Side-chain choices in a minibinder for a phage head-tail connector protein

The target is a phage head-tail connector protein from Bacillales, or possibly one domain of it: MLNRVLIRKPDIDNDIAEELIRTAKDRIKLRVGYYEDVFPSELESIVVEVVCAMYNRMQLNQEGVDSERVDVFSVKFIANLLDEYDEELEAFKRKVHEEELEVSGHAKLRFL

The starting binder is: SDEEERERILRELRQEYMARMQEYTEEAYETMKRGGSQEELDRIVEEMARLSAEYFAKVRAVQ

Backbone model:
Amino acid sequence: MLNRVLIRKPDIDNDIAEELIRTAKDRIKLRVGYYEDVFPSELESIVVEVVCAMYNRMQLNQEGVDSERVDVFSVKFIANLLDEYDEELEAFKRKVHEEELEVSGHAKLRFL
Amino acid sequence: SDEEERERILRELRQEYMARMQEYTEEAYETMKRGGSQEELDRIVEEMARLSAEYFAKVRAVQ
């Protein structure tokens, strides 16, 4: 994943790229309700695009702005950006939910 | 060459995107500095997010 970000943004510092990747993954996990240790490979392209959008905005920061307000704005930017991927994220959520039902939910109904 | 034309198109898309994002970012920071409402910032955020997604869609279409 880091390599895909570096291809698009070769000037990015590796430590910054890793922090942005972690942030984007965390926000996506919250959005889709996915808490497994291994990040789902079908969502990696969304992470890369979100990181690139976050980095582009960081390069445009101006001094003299309250850092807490900038942080809130940044979080809301990620949330609004993920809304633009809503179809793909909702499809992933349904896939995970259906897998959970197959493992845990149907046994009670089958024995009634 | 086809690759040189793609690189030119991608540079133009990026330059336009960055210019538009700069305008939104300046508007957002001026809003923060004057103590503007969260509702004002939320509208700017929505526009910036839509612009970003459109840019990435155009980049994908060129490749």

The site is mostly helical. Target F73 and F77 form an aromatic patch, bordered by the positively charged R69 and K76 and a loop from L60 to V65, with E49, C52 and A53 further along. Two binder helices cover this surface. All structures and binding effects here are model predictions, and experiments might show otherwise.

Q: Does the binder replacement V45Y improve predicted recognition of the target?

A: No, recognition worsens. Binder V45, in the second helix, nestles among target F73, K76, F77 and N80. With tyrosine, the model cannot place the binder reliably, suggesting too little room for a ring.

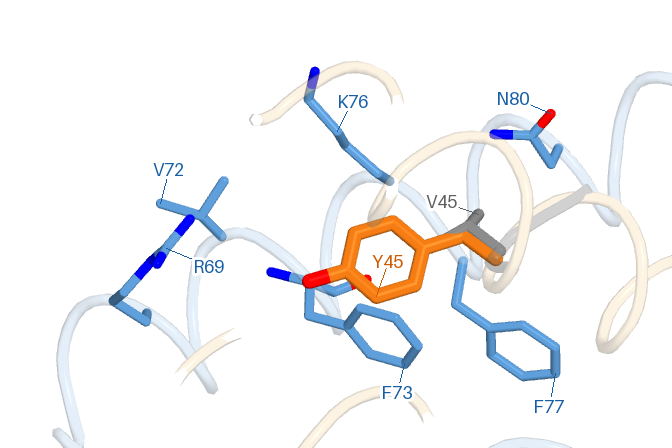
V45Y is overlaid on the earlier pose near target F73, K76, F77 and N80, with the old side chain gray, the new one orange and target residues blue. Here and below, any dashes link polar atoms that lie close in one sampled model; the text goes by what most predictions agree on, which may be fewer bonds.

Q: Is V45F predicted to make a better or a worse binder?

A: A worse one, again with an uncertain placement. Phenylalanine lacks tyrosine's hydroxyl, so bulk is the likelier problem beside target F73 and F77.

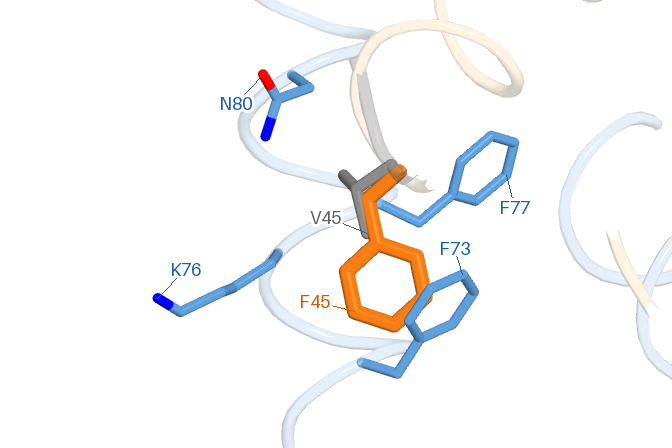
V45F is overlaid on the earlier pose near target F73, K76 and F77.

Q: Relative to the best design so far, would Q38L be expected to raise or lower binding?

A: Lower it, most likely. Binder Q38, early in the second helix, only grazes target R69, V72 and K76. Leucine leaves the binding arrangement unresolved, perhaps because a hydrophobic group is a poor neighbour for two charges.

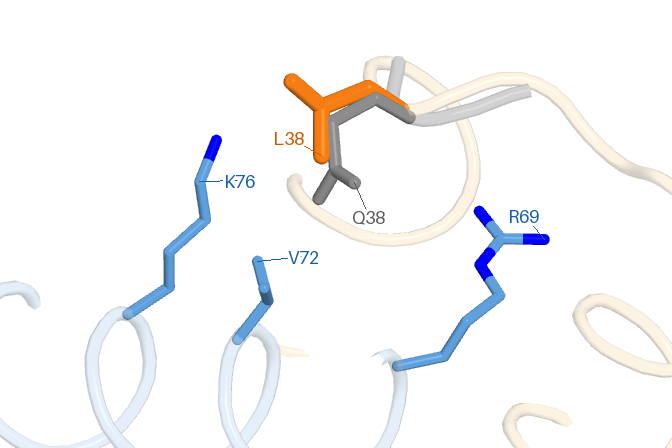
Q38L is overlaid on the earlier pose near target R69, V72 and K76.

Q: Does S52W improve modelled recognition?

A: No, it worsens. Binder S52, in the second helix, lightly touches target A53, F77 and L81. Tryptophan yields no dependable complex, so any space there is probably too small for it.

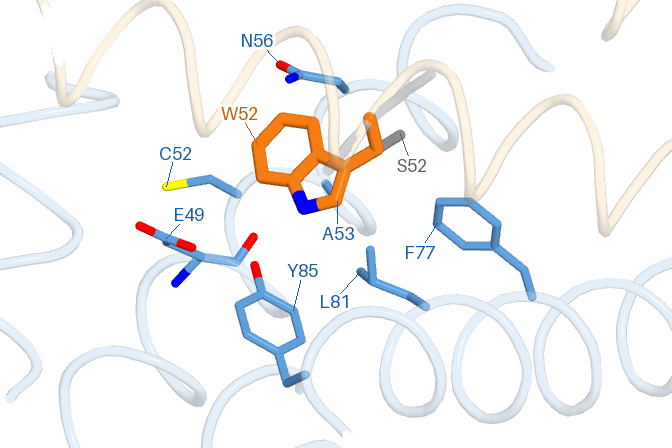
S52W is overlaid on the earlier pose near target A53, F77 and L81.

Q: Do M21F and F56L together make a better or a worse predicted binder?

A: A worse one. Binder M21, in the first helix, rests against target F77, while binder F56, in the second, covers target E49, C52 and A53. The candidate's position becomes uncertain. Either the stiffer side chain at 21 or the smaller one at 56 could be responsible.

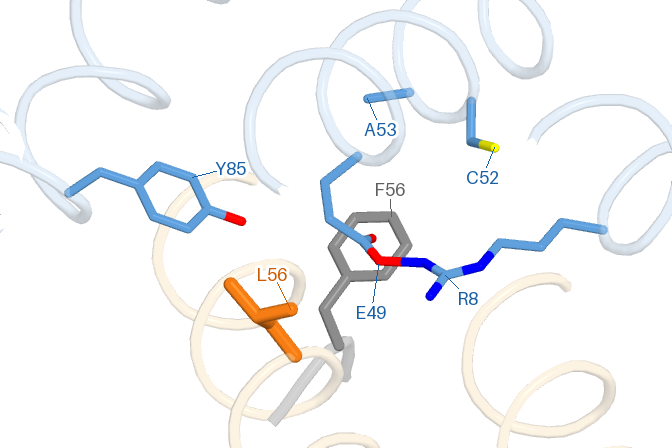
F56L is shown with target E49, C52 and A53.

Q: Would A49L be expected to raise or lower binding?

A: Lower it. Binder A49, in the second helix, lies against target N80 and L81. No clear docking emerges with leucine, which may hold the helices too far apart.

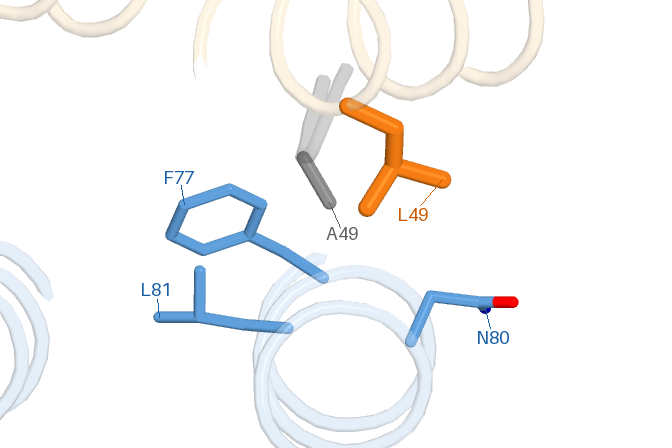
A49L is shown with target F77, N80 and L81.

Q: Does Q38Y improve predicted recognition?

A: No, recognition declines. Glutamine's light contact with target R69, V72 and K76 gives way to an ill-defined complex. Like leucine, a largely nonpolar ring seems unsuited to this charged edge.

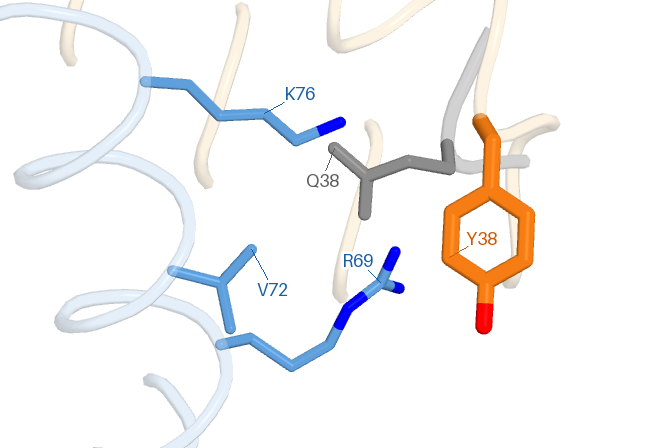
Q38Y is overlaid on the earlier pose near target R69, V72 and K76.

Q: Is the E26V candidate predicted to bind better or worse?

A: Neither; it stays comparable. Neither glutamate nor valine at this first-helix position keeps in contact with the target, which probably explains the indifference. The replacement is not kept.

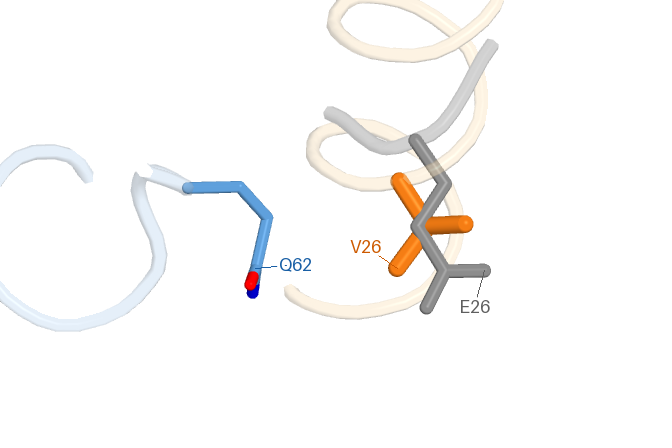
E26V is shown with target Q62.

Q: Should M48K raise or lower computed binding?

A: Lower it. Binder M48, in the second helix, lies against target R57, F73 and F77. With lysine the model finds no convincing fit, plausibly because it puts a positive charge against two rings and an arginine.

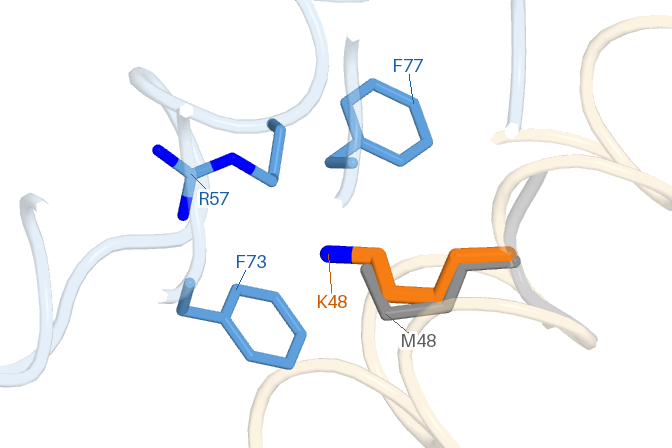
M48K is overlaid on the earlier pose near target R57, F73 and F77.

Q: Does Y29R improve predicted recognition?

A: Yes, greatly, and this becomes the best design so far. Binder Y29, in the first helix, hydrogen-bonds to target R57 and leans on N61, Q62 and V65. Arginine merely brushes target Q59, L60, Q62 and V65.

Elsewhere, binder R14 leaves the like-charged target K9 and meets I7, while binder Y17 reaches target R8 and hydrogen-bonds to E49. Binder M18 and Q22 lose target N56 and L60, respectively. The gain may come from this resettling, since arginine's own contacts do not explain it.

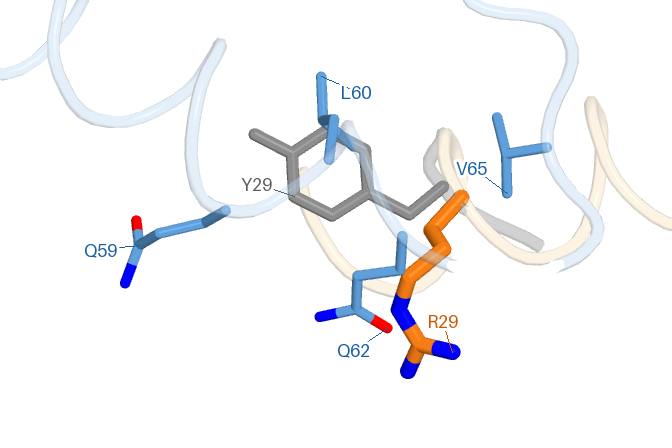
Y29R is shown near target Q59, L60, Q62 and V65, with the old binder overlaid on the new pose.

Q: Does adding Y17L make a better or a worse predicted binder?

A: A better one, and it is carried forward with Y29R. Leucine at this first-helix position keeps tyrosine's contact with target R8 but gives up target E49, hydrogen bond included. The contacts do not explain the improvement.

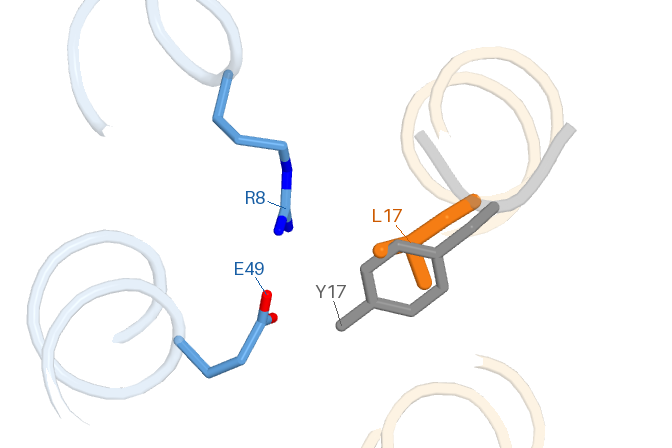
Y17L is shown with target R8 and E49.

Q: Relative to the best design so far, would T25N with Q38E be expected to raise or lower binding?

A: Raise it, and both are kept. Binder T25, in the first helix, touches target L60 and hydrogen-bonds to N56. Asparagine retains L60 and instead hydrogen-bonds to target Q62 and the backbone of N61, its amide suiting the loop's polar groups. Where binder Q38 made only glancing contact, the negative E38 forms salt bridges with target R69 and K76.

Binder R29 also gains target N61 and a hydrogen bond to the E63 backbone, and binder M18 regains target N56. Binder R14 and L17 lose their contacts around target I7 and R8. Neither replacement is tested alone, so the credit cannot be divided.

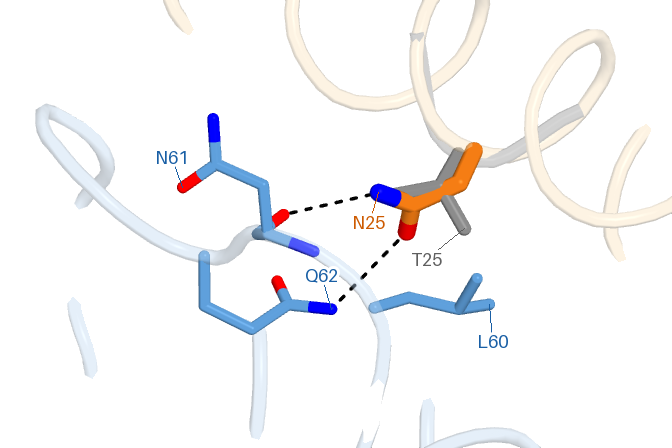
T25N is shown near target L60, N61 and Q62, with the old binder overlaid on the new pose.

Q: Do S52W and F56R together improve modelled recognition?

A: No, it becomes far worse, with no trustworthy placement. Tryptophan again replaces the small serine near target A53, F77 and L81, while arginine removes the ring covering target E49, C52 and A53. S52W is unfavorable alone in the starting design, so the effect of F56R remains unknown.

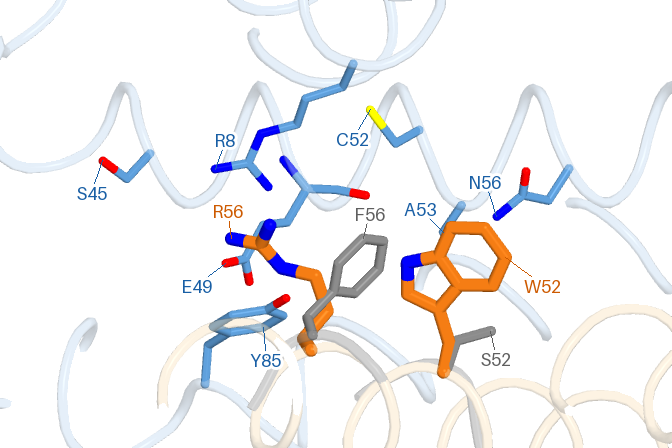
F56R and S52W are overlaid on the earlier pose near target E49, C52, A53 and N56.

Q: Is G36D predicted to make a better or a worse binder?

A: A much worse one. Binder G36, in the loop between the helices, hydrogen-bonds through its backbone to target R69. Aspartate makes no lasting contact, and binder M32, K33 and L41 lose target V70, V65 and F73, respectively. The turn probably needs a backbone shape that glycine adopts most easily.

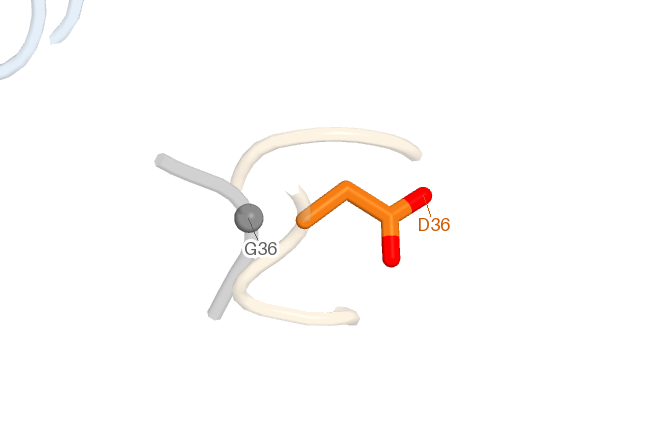
G36D is shown with the old binder overlaid on the new pose and no target residue close enough to draw.

Q: Would V45L be expected to raise or lower binding?

A: Lower it sharply. Valine sits against target F73, K76 and F77, whereas leucine leaves the docking in doubt. As with the two aromatic replacements, a side chain longer than valine apparently does not fit.

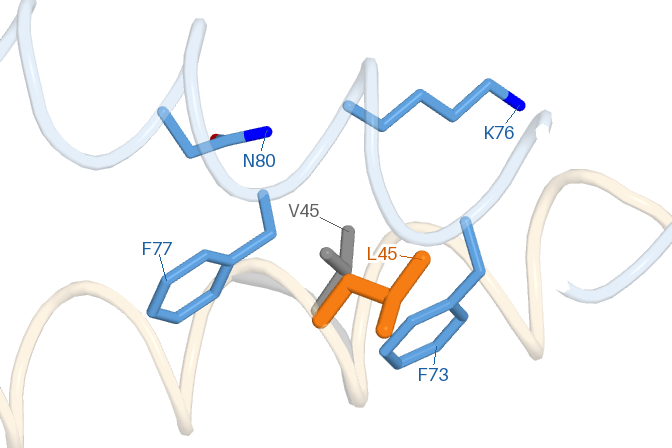
V45L is overlaid on the earlier pose near target F73, K76 and F77.

Q: Does E38Y improve predicted recognition?

A: No, it worsens greatly. Tyrosine removes the charge behind the salt bridges to target R69 and K76, and the complex is no longer well defined. This fits the preference for polar side chains suggested by Q38L and Q38Y.

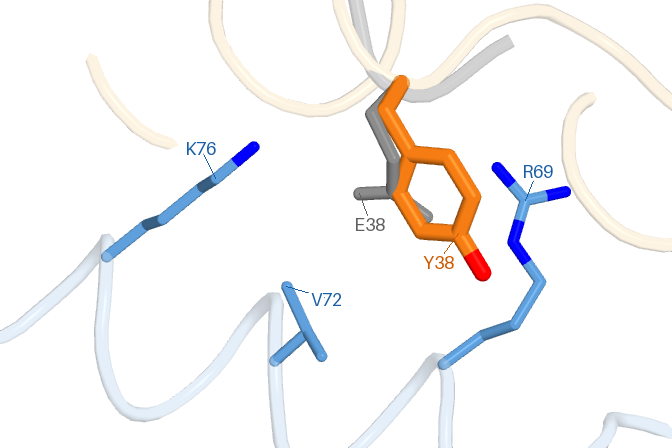
E38Y is overlaid on the earlier pose near target R69, V72 and K76.

The best design overall carries Y17L, T25N, Y29R and Q38E. It has a confidently modelled interface and is predicted to bind far better than the start: SDEEERERILRELRQELMARMQEYNEEARETMKRGGSEEELDRIVEEMARLSAEYFAKVRAVQ

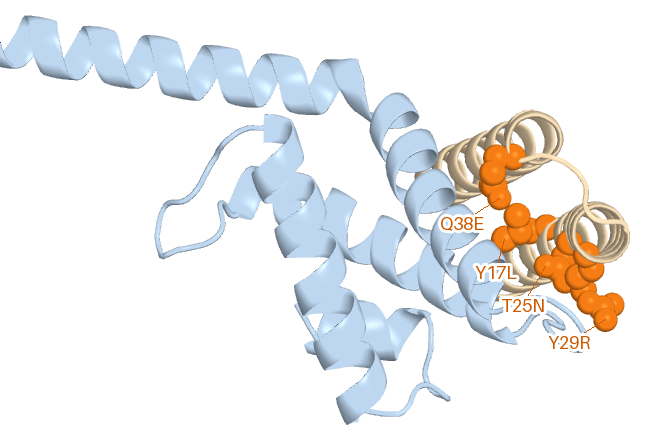
The final complex has the target pale blue, the binder pale orange and the changed side chains as orange spheres.

The predictions favor a snug hydrophobic centre over target F73 and F77, supplied by binder A28, M32, L41, I44, V45, M48 and A49. They favor valine at 45, methionine at 48, small residues at 49 and 52, and glycine at the turn at 36.

Around that centre, the favored design puts acidic side chains opposite target R69 and K76 (binder E38 and D42) and hydrogen-bonding ones against the target loop (binder N25 and R29). Binder F56 covers target C52 and A53, binder R60 pairs with target E49, and leucine is preferred to tyrosine at binder position 17.

The predictions argue against extra bulk at binder positions 45, 49 and 52, a positive charge at 48, leucine or tyrosine at 38, and aspartate at 36.